A glutamate on a helix of the target, a TfoX N-terminal domain-containing protein from Alphaproteobacteria, lay where the CDR1 and CDR2 loops of a designed nanobody (VHH) came together. Variants of this nanobody were made one after another, and each was compared with the incumbent, the best design up to that point. Every structure and ranking described here reflects how a structure prediction model saw the interface, and none was measured in a laboratory.

The target sequence was: MAIDEELSARVRDRLEGLEGLGEKKMFGGLCFLVNGHMVVAVSRRKSGEGSYLFRIGKENADAAKKLGRSEPMVHGGRKMSGFYYVDADDVSDAHFEEWISVAVENAFSLPPKA

The starting nanobody was: QWQLVESGGGLVQAGGSLRLSCTASGRHFSFYPFGWYRQTAGNEREWVAFITSYRVTKYADSVKGRFTISRDNAKNTVYLQMNSLKPEDTAVYYCARVKGRSPPLSNIDYWGQGTPVTVSS

A model of the two together, with the target as the first chain:
């Protein structure tokens, strides 16, 4: 399974130089972290669909509603609070910037992981 | 490394308006919340207004309805529009980068140099 280099590079470029930035390869994609907390995961399905999974935190559900054009993450029939999928192939630059900014702010608000 | 530079302060008559600006020279401006604080001689800094990276705002009760905080991420700038100014608003105004979701002083990691505002009767 190959990482989508274009989508990953877009995220990496936006986050370059950020304090506490890390990357973790995951099956089928790449996860970006700040101080050990997930900010966004980037993946592309075999069917060709590119996806961002943003972690903005459960306190920011109103921001998700305001930003729109996203789907809450569902795992085993349960909503995973604070996690949202955004279609990477249908997001404007301005909309992407808003999502990633909320996600980074959320990561900074959490105690650093050891 | 971050610098914050305030401008727009000055002398104004009561009832007047001023717009303060805070220009940041650090990277990733859009990722951080910011606040405005003010200080009179002999007192600790008092929180005035706060704005998140997604433009949710909060205000101290003493300024609510009169002051508006905003941001322009393309210009790396935070603004404080101050209307219906009172002599009690006389202070040195500071912008600050906030680390976290709320504006207490313990959450500030960078301060500007301050811009003085004097409101005369």
């Amino acid at each position: 399974m190959a990482i989508d280099e274009e989508l990953s590079a877009r995220v990496r470029d936006r986050l370059e130089g950020l304090e506490g930035l890390g990357e973790k390869k995951m099956f089928g994609g790449l996860c970006f972290l700040v101080n050990g907390h997930m900010v966004v995961a980037v993946s592309r399905r075999k069917s060709g669909e590119g996806s961002y999974l943003f972690r903005i935190g459960k306190e920011n559900a109103d921001a998700a509603k305001k930003l729109g054009r996203s789907e809450p993450m569902v795992h085993g029939g349960r909503k995973m609070s604070g996690f949202y999928y955004v279609d990477a192939d249908d997001v404007s630059d301005a909309h992407f910037e808003e999502w990633i900014s909320v996600a980074v702010e959320n990561a900074f608000s959490l105690p650093p992981k050891a | 490394q971050w610098q914050l530079v305030e401008s727009g302060g000055g002398l104004v008559q009561a009832g007047g308006s001023l717009r303060l600006s805070c220009t940041a020279s650090g990277r990733h401006f859009s990722f951080y919340p910011f606040g405005w604080y003010r200080q009179t001689a002999g007192n600790e800094r008092e929180w005035v207004a706060f704005i998140t990276s997604y433009r949710v705002t909060k205000y101290a009760d003493s300024v609510k309805g009169r002051f508006t905080i905003s941001r322009d991420n393309a210009k790396n700038t935070v603004y404080l529009q101050m209307n219906s100014l009172k002599p009690e608003d006389t202070a040195v105004y500071y912008c600050a980068r906030v680390k976290g979701r709320s504006p207490p002083l313990s959450n500030i990691d960078y301060w500007g140099q301050g811009t003085p505002v004097t409101v005369s009767s």

Residues were numbered sequentially along each chain, without an antibody numbering scheme. The glutamate, target E105, was contacted by binder P33 in CDR1 and by S53 and Y54 in CDR2. Elsewhere in CDR1, R27 and H28 hydrogen-bonded to the backbone of target E16, S30 bonded to target E97 and S101, F31 lay in a largely hydrophobic patch, and Y32 rested against target F108. From CDR3, binder R101 formed a salt bridge with target E59.

The first variant, Y32F in CDR1, ranked higher than the starting design and became the incumbent. The ring lay against target F108 with or without its hydroxyl, and binder H28 gained a contact with target G17. A hydroxyl with no partner is costly to shield from water, which may explain the preference for phenylalanine.

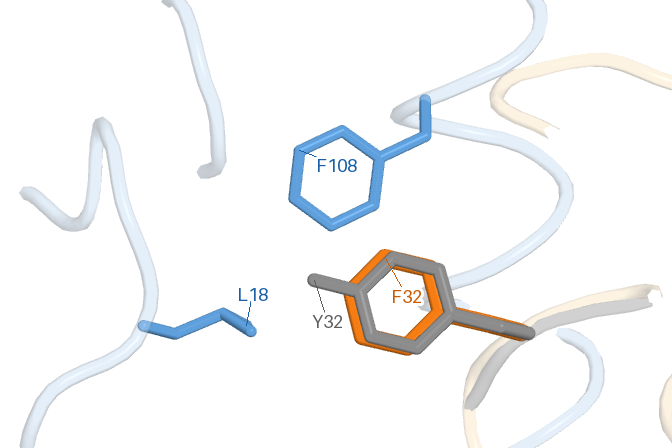
Y32F is shown beside target L18 and F108, with the old side chain in gray, the new one in orange and the target residues in blue. Each close-up shows one of several predicted models, with close polar atoms joined by dashes; some don't hold up in repeat predictions, and the text doesn't count them.

With F32I at the same position, the design ranked far lower. The phenylalanine had leaned on target F108, whereas the isoleucine variant could not be placed reliably on the target. Both side chains are hydrophobic, so the flat ring probably offered a fit that a branched aliphatic group could not.

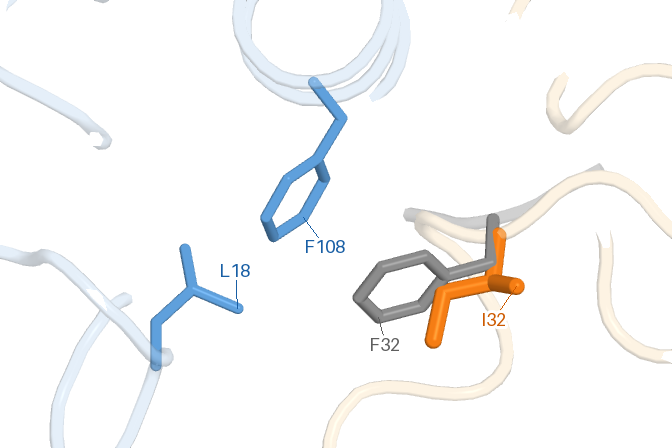
F32I is shown with target L18 and F108.

The neighbouring substitution F31M ranked lower than the incumbent. Binder F31 had nestled among target R14, L15, L18, I100, S101 and V104, and with methionine the binding arrangement became uncertain. A flexible, unbranched chain may have filled this patch less well than a more compact hydrophobic group.

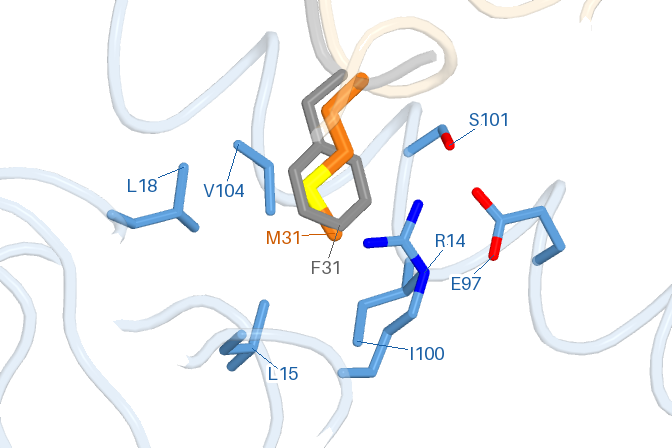
F31M is shown among target R14, L15, L18, I100, S101 and V104.

In CDR2, S53K produced a variant that ranked far lower. The serine had hydrogen-bonded to target E105 through both its backbone and its hydroxyl, and no dependable complex was predicted with lysine. Although a positive charge might seem a natural match for glutamate, there was probably too little room for so long a side chain this close to the helix.

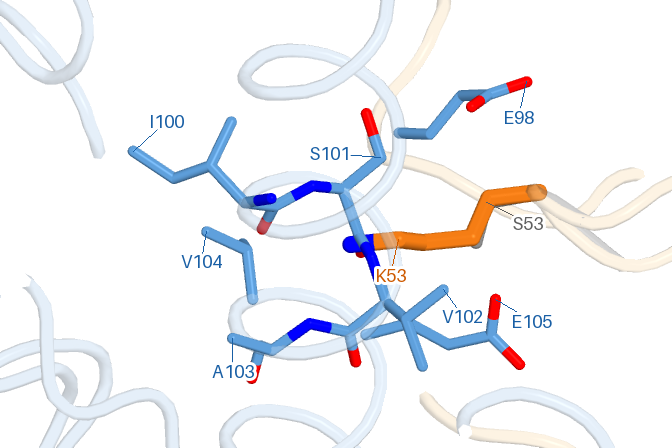
S53K is shown near target S101, V102 and E105, with the variant laid onto the earlier design's pose.

F31L and F32M were introduced together, and the pair ranked far lower. The two rings had covered the patch around target L18 and V104 and the side chain of target F108, and without them the nanobody had no well-defined placement. This variant alone could not show which substitution was responsible.

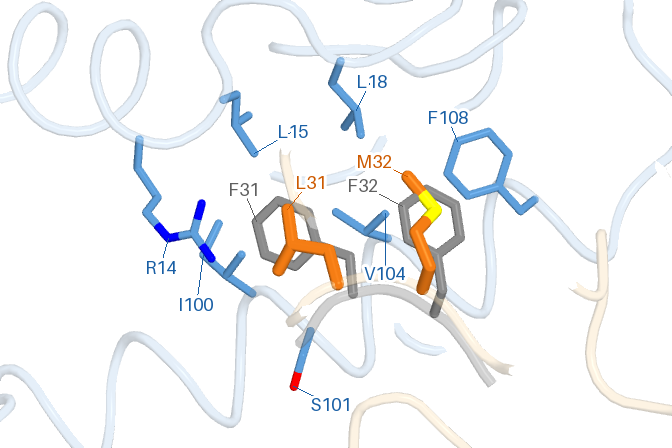
F31L and F32M are shown with target L15, L18, I100, V104 and F108.

The Y54R variant ranked lower, leaving the Y32F design as the incumbent. Arginine touched target A63 and V102 just as tyrosine had, while binder H28 shifted from target G17 to L15. These small changes did not clearly explain the result, although a charged group may have been poorly suited to such nonpolar neighbours.

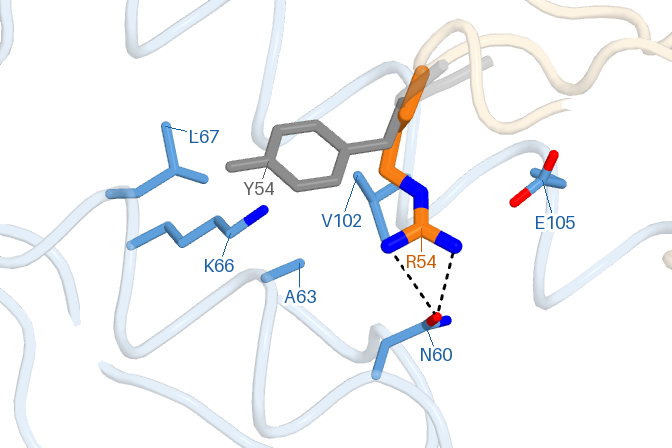
Y54R is shown with target N60, A63, K66, V102 and E105.

Made on its own, F31L ranked about level with the incumbent and was not carried forward. Leucine kept the contacts of phenylalanine except that with target L15, which binder H28 took up along with a hydrogen bond to target R14, while leaving G17. Binder S30 lost its bond to target E97, and binder S53 lost its backbone bond to E105 but gained a bond to the backbone of target S101. Position 31 thus did not require an aromatic ring, which suggested that the earlier double variant had suffered from F32M, alone or in combination.

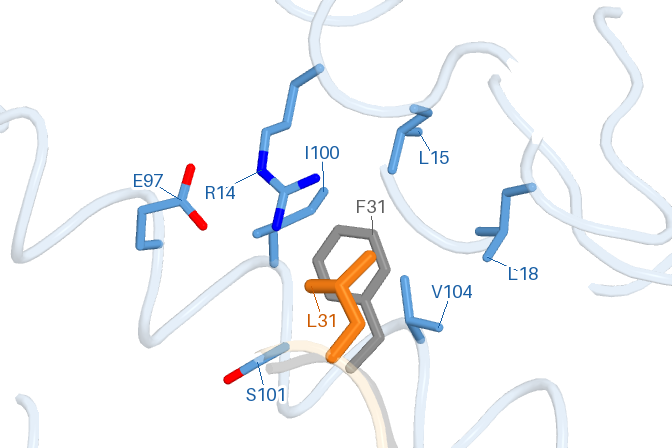
F31L is shown among target R14, L15, L18, I100, S101 and V104.

In CDR3, R101G ranked lower. The arginine had formed a salt bridge with target E59, hydrogen-bonded to N106 and the backbone of I56, and lain against S109. Glycine made no persistent contact with the target, so the likely cost was the loss of this polar anchor, perhaps together with a more mobile loop.

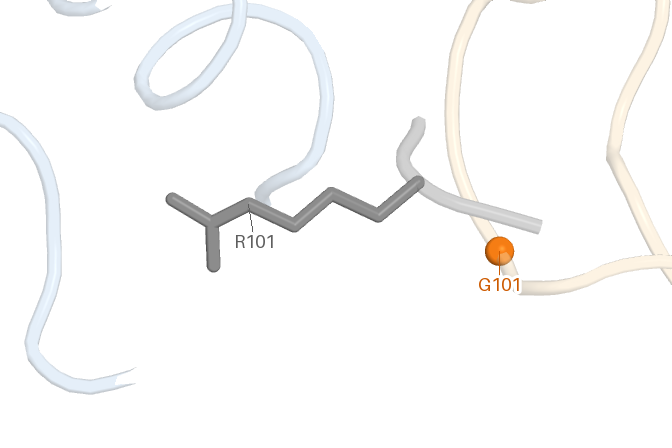
R101G is shown with the old binder laid onto the new pose and no target residue close enough to be drawn.

The S53V variant ranked higher and became the incumbent, now carrying both Y32F and S53V. Valine gave up the side-chain hydrogen bond to target E105 but kept the one made by the backbone, and it packed against target S101, V102 and E105. Close nonpolar contact with the helix was apparently worth more than the hydroxyl bond. Even a glutamate offers such a surface, through the methylene groups beneath its charge.

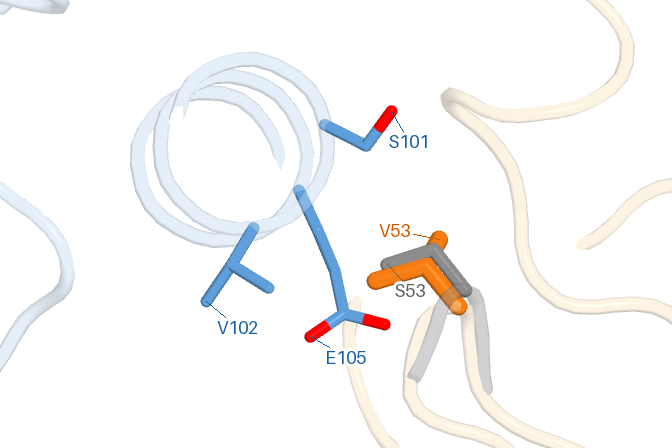
S53V is shown against target S101, V102 and E105.

On this background, R101S ranked far lower. The arginine had reached target I56, E59, E105, N106 and S109, and serine held on to none of them, presumably because it was too short and lacked the charge. More distant interactions also disappeared, namely the hydrogen bonds from binder H28 to the target R14 backbone and from binder S30 to target E97, and a salt bridge between binder K99 and target E19.

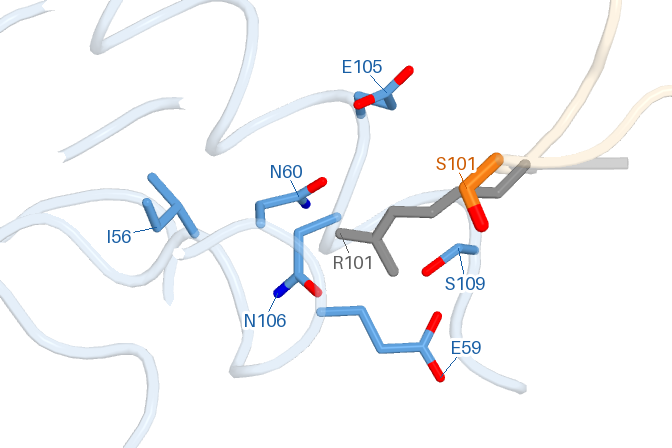
R101S is shown with target I56, E59, E105, N106 and S109.

Combining V53T with R101G gave a design that ranked far lower than the incumbent. Threonine retained the backbone bond to target E105 and added one from its hydroxyl, but it no longer touched target V102. Glycine again forfeited all the interactions of the arginine. R101G had already lowered the ranking of an earlier design and probably contributed here, but the effect of V53T could not be separated from it.

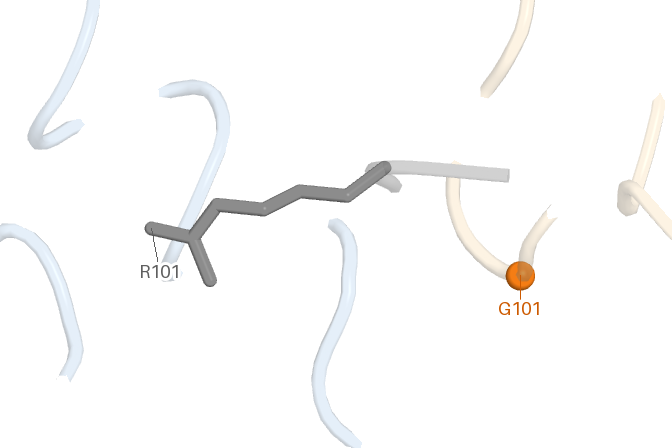
The R101G substitution is shown with the old binder laid onto the new pose, and no target residue lies near enough to appear.

V53N ranked far lower. Valine had fitted against target S101, V102 and E105, whereas the asparagine variant yielded no trustworthy complex. Its polar amide was probably a poor replacement for a compact hydrophobic group, and perhaps harder to accommodate than the small hydroxyl of the original serine.

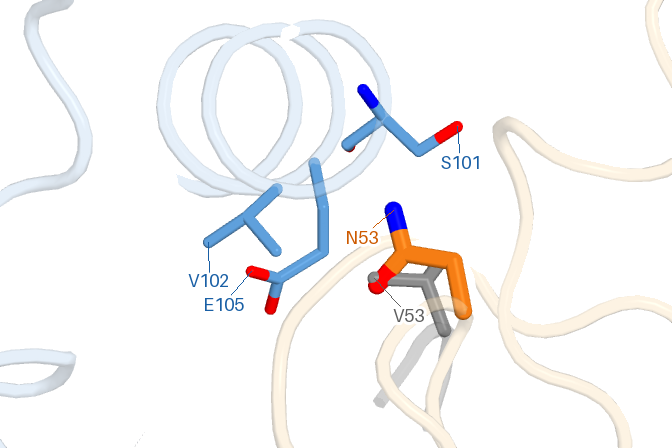
V53N is shown with target S101, V102 and E105.

Adding a methyl group to CDR3 through G100A left the design ranked far lower. The glycine had only grazed target E105, F108 and S109, yet with alanine the prediction no longer settled on a clear arrangement. Direct contacts did not account for this. Glycine may have allowed a backbone conformation or a close approach that the loop needed to position binder R101.

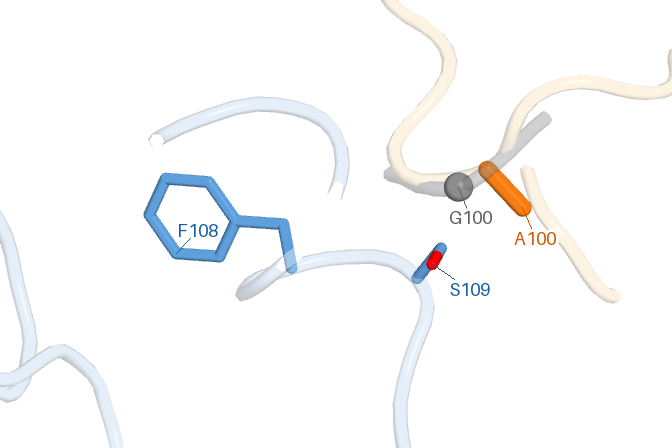
G100A is shown beside target F108 and S109.

A variant carrying both S30T and Y54A ranked far higher and replaced the incumbent. Threonine kept the hydrogen bonds that serine had made to target R14, E97 and S101. Alanine only brushed target A63 and V102, against which tyrosine had packed, and binder R101 lost a hydrogen bond to target S109. The contacts therefore offered no clear explanation. Threonine may have held its hydroxyl more rigidly, or removing the bulky ring may have eased the fit of CDR2, but neither substitution was tested alone.

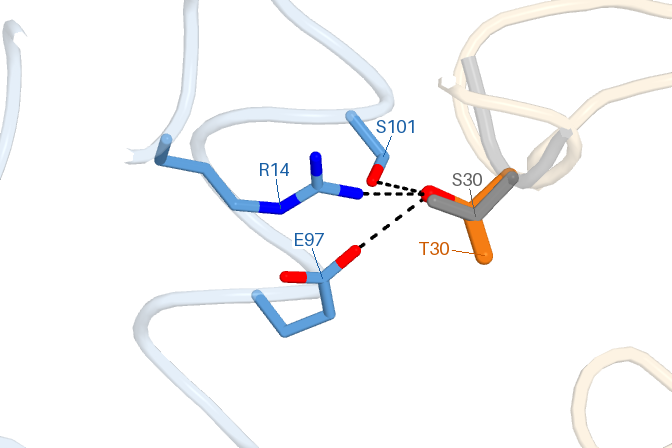
S30T is shown with target R14, E97 and S101.

Against this incumbent, T30H ranked far lower. Histidine hydrogen-bonded to target R14 and packed against it, but the bonds to target E97 and S101 were lost. A small hydroxyl side chain, able both to donate and to accept, seemed to bridge these helices in a way that the larger imidazole could not.

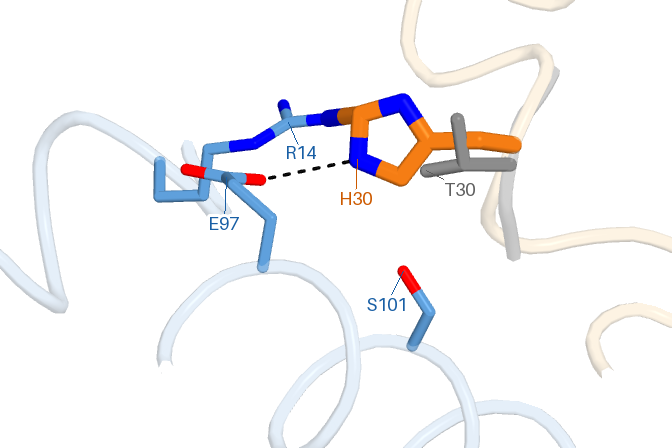
T30H is shown with target R14, E97 and S101.

When F32V was introduced, the design ranked far lower. Valine still touched target F108, but binder R27 lost its bond to the target E16 backbone, and binder K99 lost both its salt bridge with target E19 and its contact with F108. Taken with the isoleucine result, this suggested that the ring at position 32 also supported the surrounding interface.

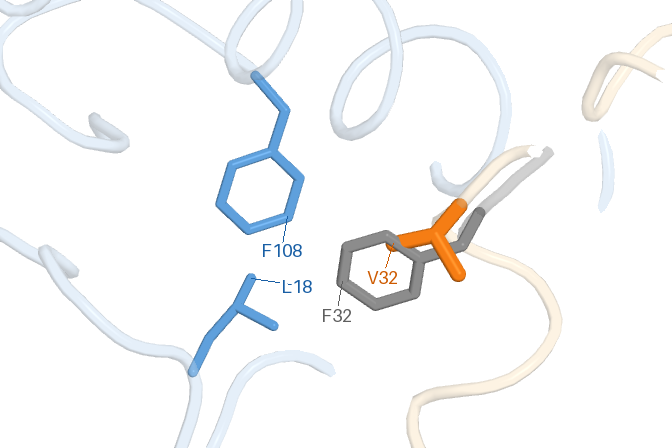
F32V is shown with target L18 and F108.

R101S, made this time in the design containing T30 and A54, ranked lower. Here the arginine had formed salt bridges with target E59 and E105 and packed against E105 and S109, whereas serine scarcely reached S109. The penalty was smaller than before, but it again pointed to a preference for a long, positively charged side chain beside these glutamates.

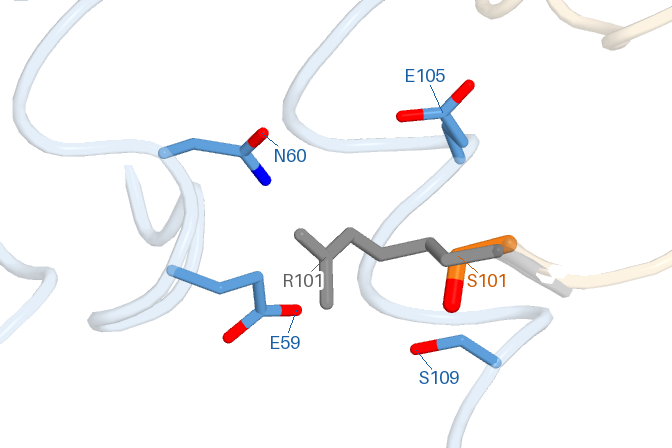
R101S is shown with target E59, N60, E105 and S109.

The best design overall carried S30T, Y32F, S53V and Y54A. It ranked far higher than the starting nanobody, and its interface was predicted with confidence.

Its sequence was: QWQLVESGGGLVQAGGSLRLSCTASGRHFTFFPFGWYRQTAGNEREWVAFITVARVTKYADSVKGRFTISRDNAKNTVYLQMNSLKPEDTAVYYCARVKGRSPPLSNIDYWGQGTPVTVSS

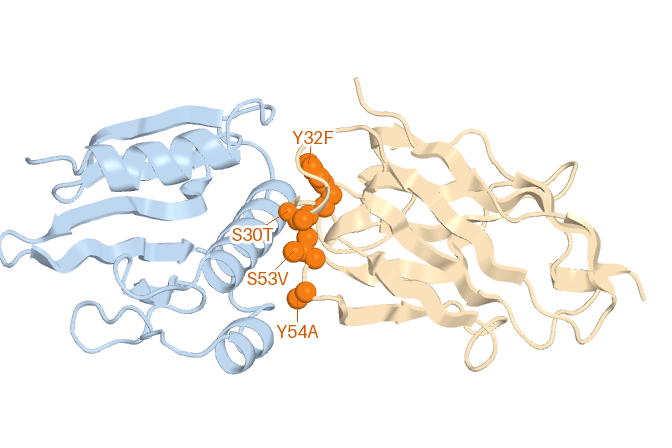
The whole final complex is shown with the target in pale blue, the binder in pale orange and the side chains that differ from the start as orange spheres.

Taken together, the predictions favored a binder that met the helices of this target with closely fitted hydrophobic side chains. These were phenylalanine or leucine at position 31 for the patch around target L18, I100 and V104, phenylalanine at position 32 for target F108, and valine at position 53 for target S101, V102 and E105. Around them, the predictions favored a small hydroxyl residue at position 30 between target R14, E97 and S101, glycine at position 100, and arginine at position 101 facing target E59 and E105. Threonine at position 30 and alanine at position 54 were supported only as a pair. Binder R27, H28 and K99 held the target loop from E16 to E19, and binder P33 lay against target E105, although none of these was varied.

The predictions disfavored methionine at position 31, aliphatic replacements for the ring at position 32, lysine or asparagine at position 53, histidine at position 30 and arginine at position 54. In CDR3, they argued against adding even a methyl group at position 100 and against trading the reach and charge of R101 for a small residue.